# Shaping a nanobody against a ubiquitin-like domain

A phenylalanine on a strand of the target offers its ring to several nanobody side chains at once. That target is a ubiquitin-like domain-containing protein from Echinostoma caproni, possibly just one domain of it. All structures and binding outcomes here come from computation, not measurement.

Target sequence: MRVFVKRFEIDRREAHVDADATVADLGNEVRKLWQVPPTHQVHVINGDMVMNPSDKLSFYGIRDGSILNVDFTSFN

Starting nanobody: QVQLVESGGGLVQPGGSLRLSCAASGFTSDNVYIAWFRQAPGKEREGVSWLRISDGSTTYVDSVKDRFTISRHNANNTVYLQMNMLKPEDTAIYYCAALISIIRGRRYRRTTYWGQGTQVTVSS

Structure prediction before any mutation:
């Protein structure tokens, strides 16, 4: 399953995950794509809401060709 | 408050070089990109290159890759765009932008701050 992940409107990349993948699984692919350091948490975002890492992507209706925002924050 | 001040635009012949500067200040977190956008006459504003403040990583659109270099001078929080091998197609107003995102609870918000723009003209 191809999912497009983006930072703002300028930085869009293609991630590949299984159809039954979790949000955390997608977050791991995002970490690789942006080389996010271990000091930062990866967030996967649907609209304006941060998705729960333990949920399946399918729970949010994510499918092949879906587009999601991502963000990175330092651990609090 | 975020402040962005651009400089370095001008007139140059094809194959020439220019260096743009963006003096950026007022960041409250490292979750910021400093980006260069450009807008050619009659065209939409487009991203050109961006730098992630937290680790200095850089990205370029394909049309400028190998010709443009974005860099940061850590001593004065100035971001540069070195533009080499300039073409008439690079003629545009170039804007510096700060792309800032915030997560509070489960809410995600984005804000963009823009500089005033600097003209780059490439013509023979």
């Amino acid at each position: 399953m191809r999912v497009f992940v983006k930072r703002f409107e300028i930085d869009r990349r293609e991630a590949h995950v299984d159809a039954d993948a979790t949000v955390a699984d997608l977050g791991n692919e995002v970490r690789k794509l942006w080389q996010v350091p271990p000091t930062h948490q990866v967030h996967v975002i649907n609209g304006d809401m941060v998705m729960n890492p333990s949920d399946k992507l399918s729970f949010y209706g994510i499918r092949d060709g879906s587009i999601l925002n991502v963000d990175f924050t330092s651990f609090n | 408050q975020v402040q962005l001040v651009e400089s370095g635009g001008g007139l140059v012949q094809p194959g020439g070089s220019l260096r743009l500067s963006c003096a950026a200040s007022g960041f409250t977190s490292d979750n910021v990109y400093i980006a260069w956008f450009r807008q050619a006459p009659g065209k939409e504003r487009e991203g050109v290159s961006w730098l992630r403040i937290s680790d200095g990583s850089t990205t370029y659109v394909d049309s400028v890759k190998d010709r443009f270099t974005i860099s940061r001078h850590n001593a004065n929080n100035t971001v540069y765009l070195q533009m080499n091998m300039l073409k008439p197609e690079d003629t545009a107003i170039y804007y510096c932008a700060a792309l800032i995102s915030i997560i509070r609870g489960r809410r995600y918000r984005r804000t963009t701050y823009w500089g005033q723009g600097t003209q780059v003209t490439v013509s023979s």

Numbering is sequential along each chain, not by an antibody scheme. The phenylalanine, target F8, initially touches binder Y33, L99, S101 and R110. Every change is made in the binder, starting from the incumbent, the best design so far.

## Trial 1

What do D30S in CDR1 and R52W in CDR2 do?

Prediction: Together they impair binding. Position 30 makes no steady contact either way, and tryptophan, like arginine, only grazes the target. Binder N31 and S101 lose hydrogen bonds to target R7, which may contribute.

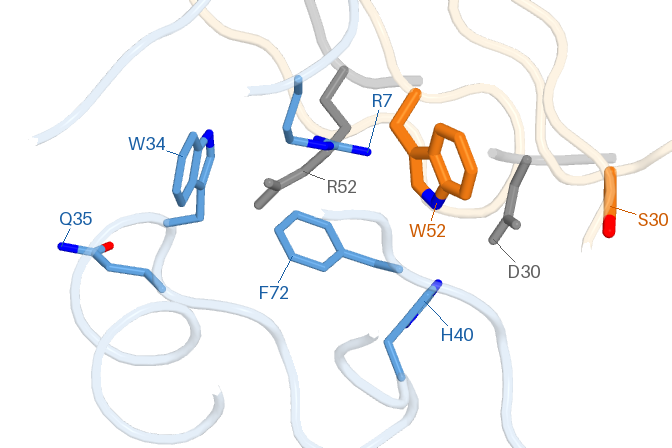
R52W and D30S with target R7, W34, H40 and F72; old side chains are gray, new ones orange and target residues blue. Here and below, any dashes link polar atoms that lie close in one sampled model; the text goes by what most predictions agree on, which may be fewer bonds.

## Trial 2

What if R52W comes with S29F and, in CDR3, R110T?

Prediction: This combination is beneficial and becomes the incumbent. W52 now lies against target R7 and F8, while binder D55 and S57 gain polar contacts with R7. T110 keeps touching target F8, shedding both a salt bridge to E9 and possible repulsion from K6. Binder F29 makes no steady contact, and no single change can claim the credit.

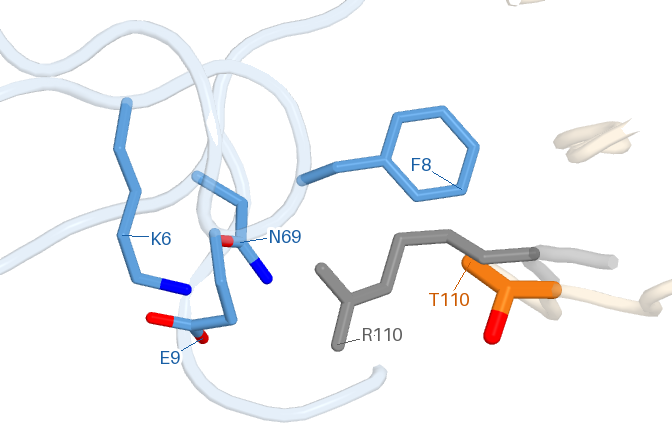
R110T beside target K6, F8, E9 and N69.

## Trial 3

How does R104T in CDR3 fare?

Prediction: It is expected to be harmful. Neither side chain steadily touches the target, yet binder W52 leaves target F8, and binder D55 and S57 release target R7. Any link is presumably indirect.

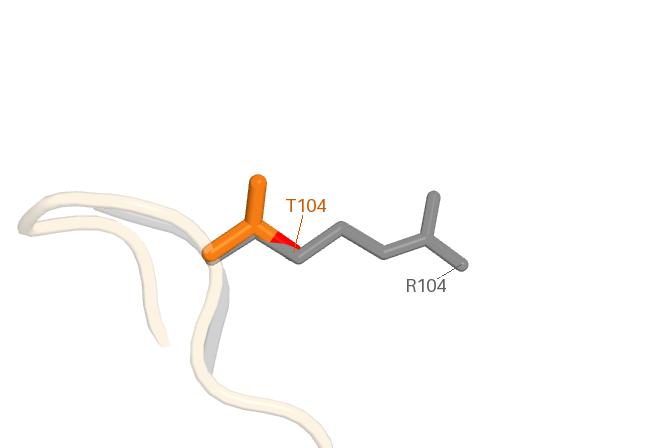
R104T, with no target residue near enough to draw.

## Trial 4

What about T59K in CDR2?

Prediction: Modelled binding is impaired. Lysine keeps the packing against target I10 and adds a hydrogen bond to its backbone, but the same CDR2 contacts disappear as in trial 3. Whether those losses are responsible is unclear.

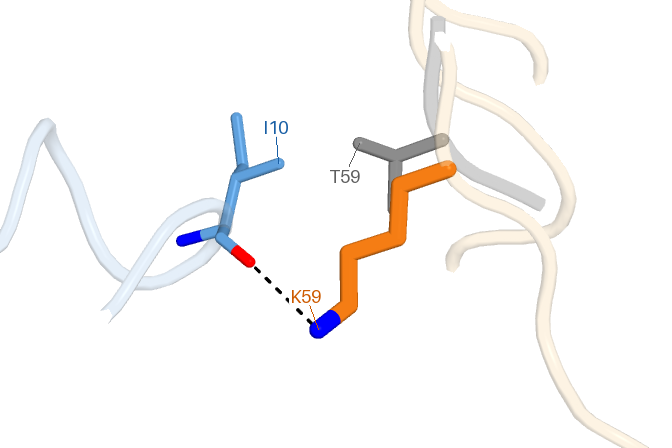
T59K beside target I10.

## Trial 5

What follows from Y33R, W52R and R107K?

Prediction: They are strongly deleterious. No reliable pose emerges. Previously, both aromatic rings rested against target R7 and F8, and binder R107 paired with target D48. Placing arginines beside target R7 plausibly trades packing for repulsion.

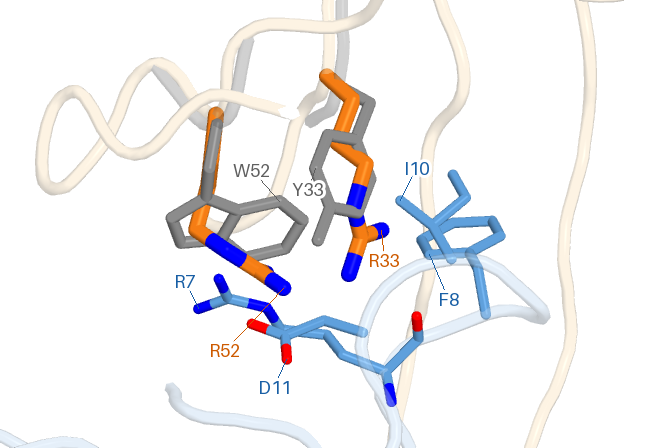
Y33R and W52R laid onto the incumbent's pose, with target R7, F8, I10 and D11.

## Trial 6

And W52Q with I100D and S101L in CDR3?

Prediction: The set is very harmful. The binder cannot be placed with confidence. It gives up the W52 ring and the S101 hydroxyl, a hydrogen-bond partner for target D71, while putting charge near target F8. Any of these could matter.

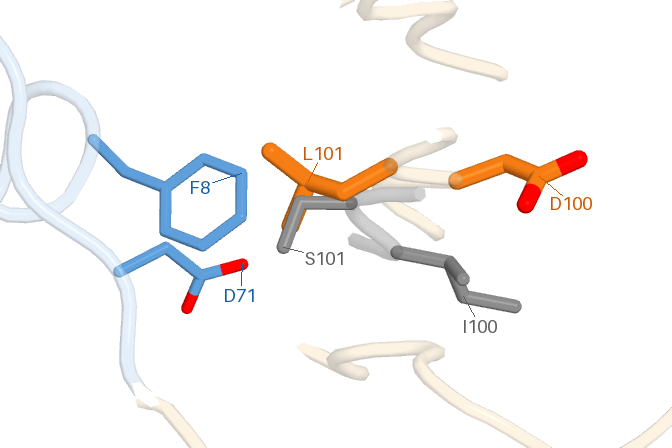
S101L and I100D near target F8 and D71.

## Trial 7

How does CDR3 take I100L, I103P and R106Q?

Prediction: Computed binding is severely impaired. The new pose is uncertain. Binder I103 had covered target H43, V50 and D71, while binder R106 paired backbones with target V50. Proline might distort this stretch, though its effect is not isolated.

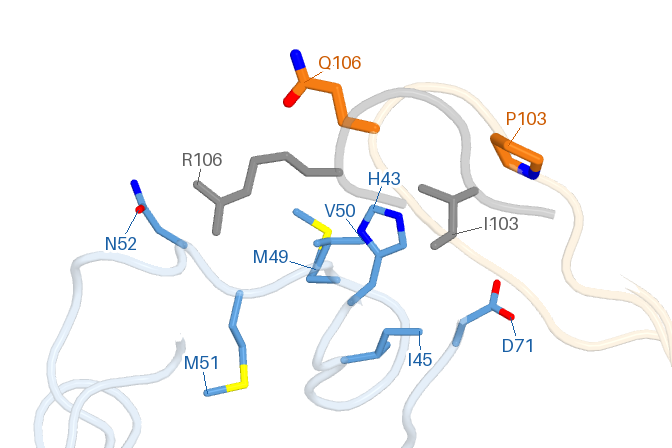
R106Q and I103P near target H43, M49, V50 and D71.

## Trial 8

What does Y33I in CDR1 do alone?

Prediction: It is highly deleterious. No convincing complex forms in the model. Tyrosine had spanned target R7, F8 and I10; a shorter, branched side chain probably cannot replace that broad, flat surface.

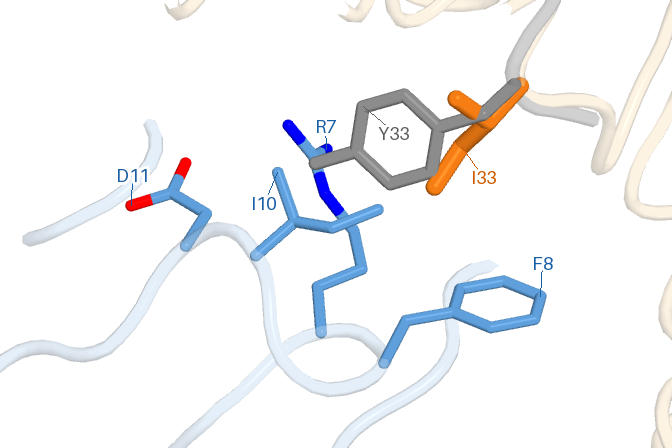
Y33I laid onto the incumbent's pose, with target R7, F8, I10 and D11.

## Trial 9

Where does D55T in CDR2 lead?

Prediction: It improves modelled binding and is carried forward. A salt bridge to target R7 gives way to packing against target P37, which suits threonine's methyl group. Binder Y33 leaves target I10 and gains hydrogen bonds to D11 and W34. The contacts lost in trials 3 and 4 vanish here too, so they appear replaceable.

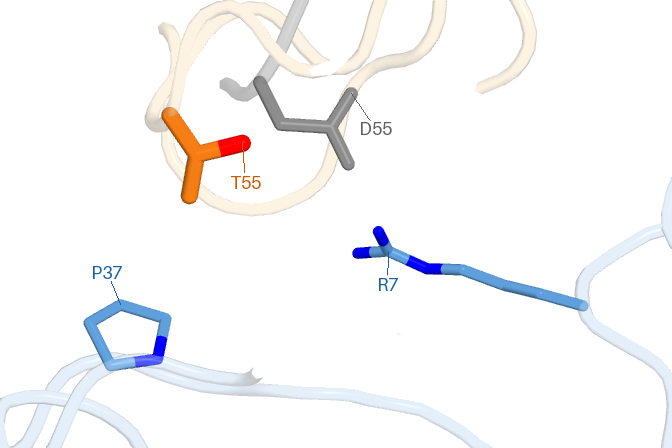
D55T with target R7 and P37.

## Trial 10

What happens with S101N and Y108N?

Prediction: The pair is very harmful. No dependable pose remains. Binder Y108 had stretched across target I45, D48, N69 and D71, a surface asparagine is probably too small to cover. Enlarging binder S101 may also crowd target F8 and D71.

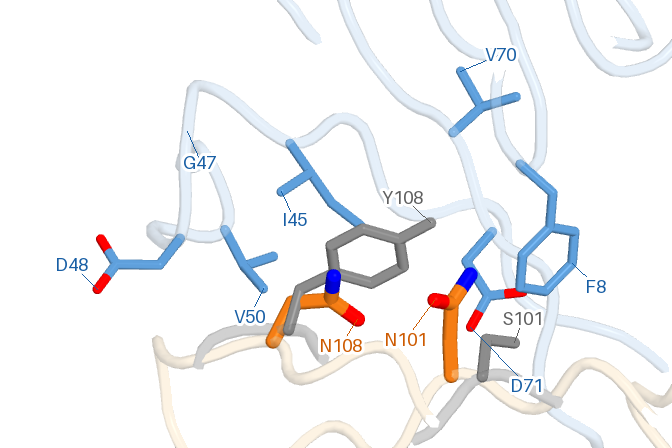
Y108N and S101N near target F8, I45, D48 and D71.

## Trial 11

How about A35E in CDR1 with W52N?

Prediction: These greatly impair binding. W52 had been nestled against target R7, V36 and F72, whereas asparagine merely brushes R7. Position 35 still only skims target I10, and binder Y33 switches hydrogen-bond partners. Lost packing or a poorly accommodated glutamate could be responsible.

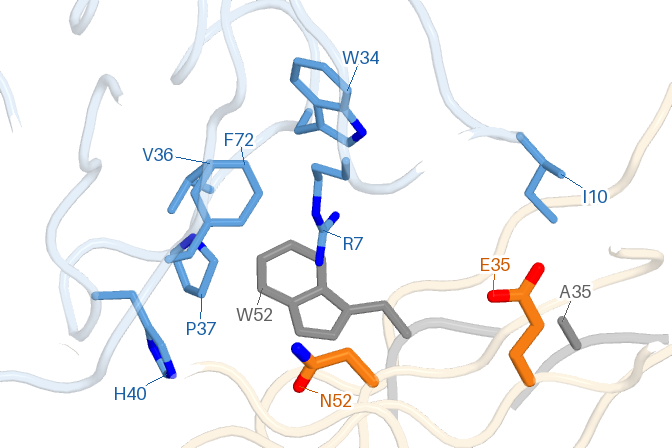
W52N and A35E with target R7, I10, V36 and F72.

## Trial 12

What should we expect from I100P and Y108F?

Prediction: The effect is strongly deleterious. F108 retains tyrosine's contacts, including the backbone hydrogen bond to target D48, and position 100 still grazes target F8. The contacts do not explain this result; proline's rigidity or the missing hydroxyl might.

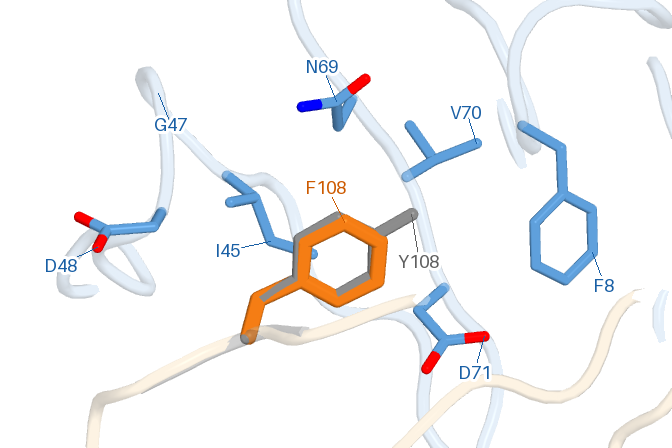
Y108F among target I45, D48, N69 and D71.

## Trial 13

What does W50L do in CDR2?

Prediction: Expected binding is badly impaired. Leucine still touches target I10 but loses tryptophan's packing and hydrogen bond with D11. Binder Y33 also lets go of target D11 and W34. The indole's reach and its NH donor probably both count.

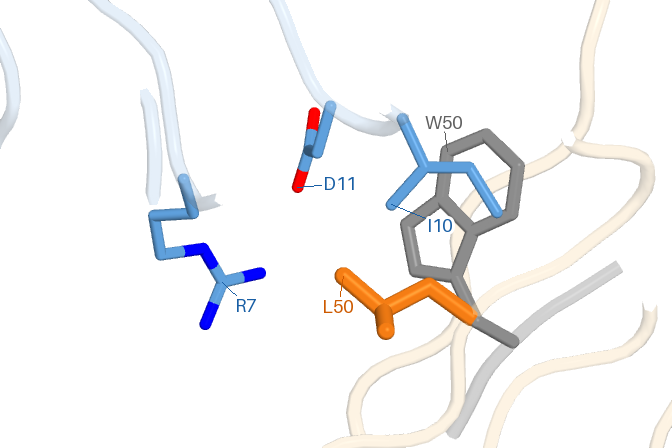
W50L beside target R7, I10 and D11.

## Trial 14

And W50N, paired with I102K in CDR3?

Prediction: This is very harmful too. N50 keeps target I10 but misses D11, suggesting that a donor on a short side chain is insufficient. Position 102 has no steady contact before or after, though lysine could act indirectly.

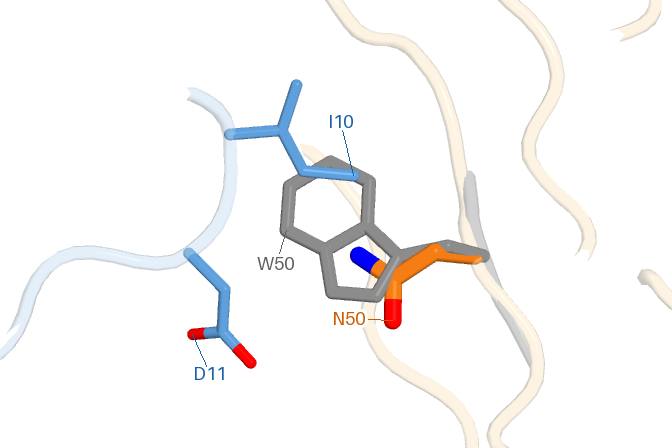
W50N beside target I10 and D11.

## Trial 15

What comes of Y33K with W50R?

Prediction: They are severely deleterious. The model finds no trustworthy pose. Both rings had packed against and hydrogen-bonded to target D11. Positive charges might seem to suit that aspartate, but they sacrifice aromatic surface and may repel target R7.

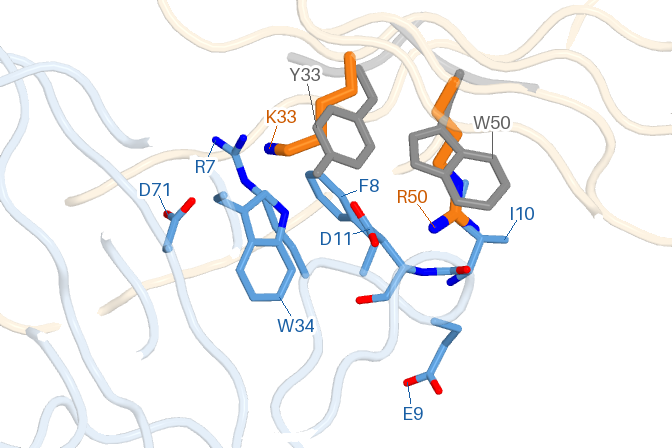
Y33K and W50R laid onto the incumbent's pose, with target R7, F8, D11 and W34.

## Trial 16

How do Y33W and S101E fare?

Prediction: Computed binding is sharply impaired. W33 touches target R7 and I10 but lacks tyrosine's hydrogen bonds to D11 and W34. E101 replaces a hydrogen bond to target D71 with a nearby like charge. Either could be costly.

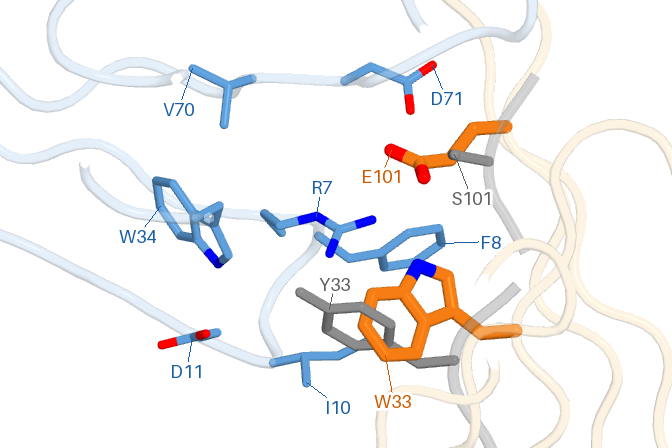
Y33W and S101E with target R7, D11, W34 and D71.

## Trial 17

What if CDR2 receives W50V, W52G and S54H?

Prediction: The trio is highly deleterious. V50 holds only target I10, G52 makes no steady contact, and H54, like serine, just brushes target H40. New hydrogen bonds from binder D30 and T59 apparently cannot make up for the missing rings.

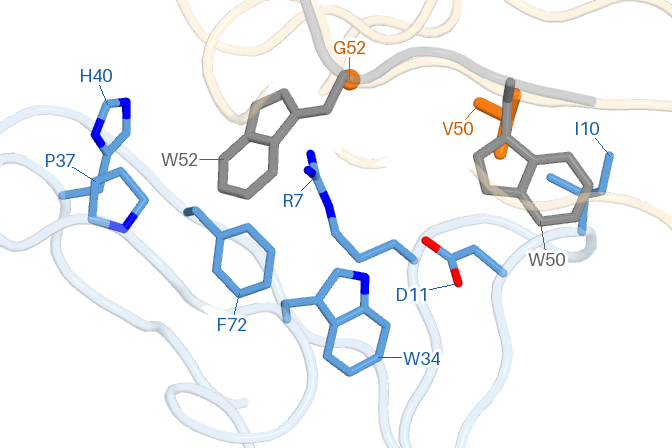
W52G and W50V with target R7, I10, D11 and F72.

## Trial 18

What do I53S in CDR2 and T111S in CDR3 do?

Prediction: They are helpful and join the incumbent. Neither position steadily touches the target, before or after. However, binder N31 and S54 gain hydrogen bonds to target R7 and H40, respectively, and binder W52 reaches target W34. The loops may settle differently, through either change or both.

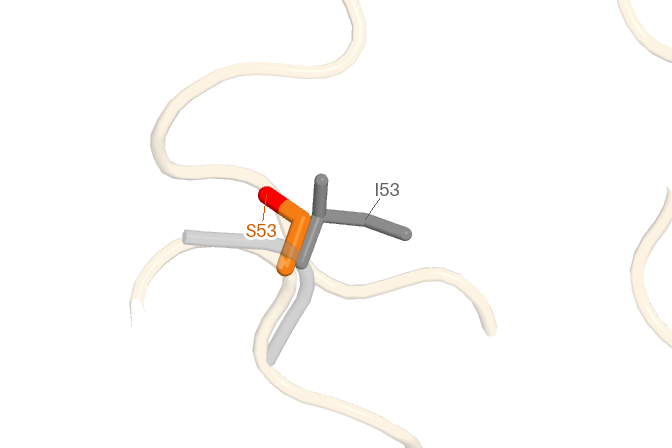
I53S, with no target residue near enough to draw.

## What this target wants

The best design carries S29F, R52W, I53S, D55T, R110T and T111S. It is predicted to bind far better than the start, with a confidently modelled interface.

Final nanobody: QVQLVESGGGLVQPGGSLRLSCAASGFTFDNVYIAWFRQAPGKEREGVSWLWSSTGSTTYVDSVKDRFTISRHNANNTVYLQMNMLKPEDTAIYYCAALISIIRGRRYRTSTYWGQGTQVTVSS

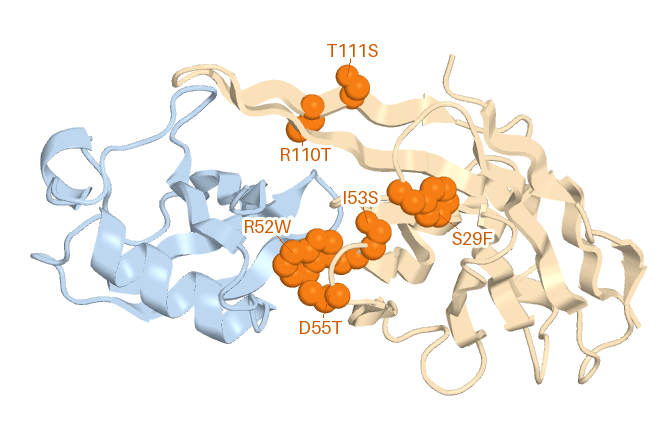
The final complex, with the target pale blue, the binder pale orange and side chains that differ from the start as orange spheres.

The predictions favor aromatic side chains that also form hydrogen bonds around target R7, F8, I10 and D11. Binder Y33 and W50 have the clearest support, since replacing either alone is predicted to be very harmful.

Evidence elsewhere comes mostly from combined changes. It favors a large ring at binder 52 against target R7, W34, V36 and F72, and a small hydroxyl at binder 101 beside target D71. It also supports keeping hydrophobic I103 and aromatic Y108 in CDR3, where binder R106 and Y108 pair backbones with target V50 and D48. At binder 55, a single change favors threonine, resting against target P37, over aspartate.

The predictions discourage designs that shrink or charge those rings, put an acid beside target D71, or introduce proline into CDR3. Positions without target contacts deserve care as well, because changes there can move predicted binding in either direction.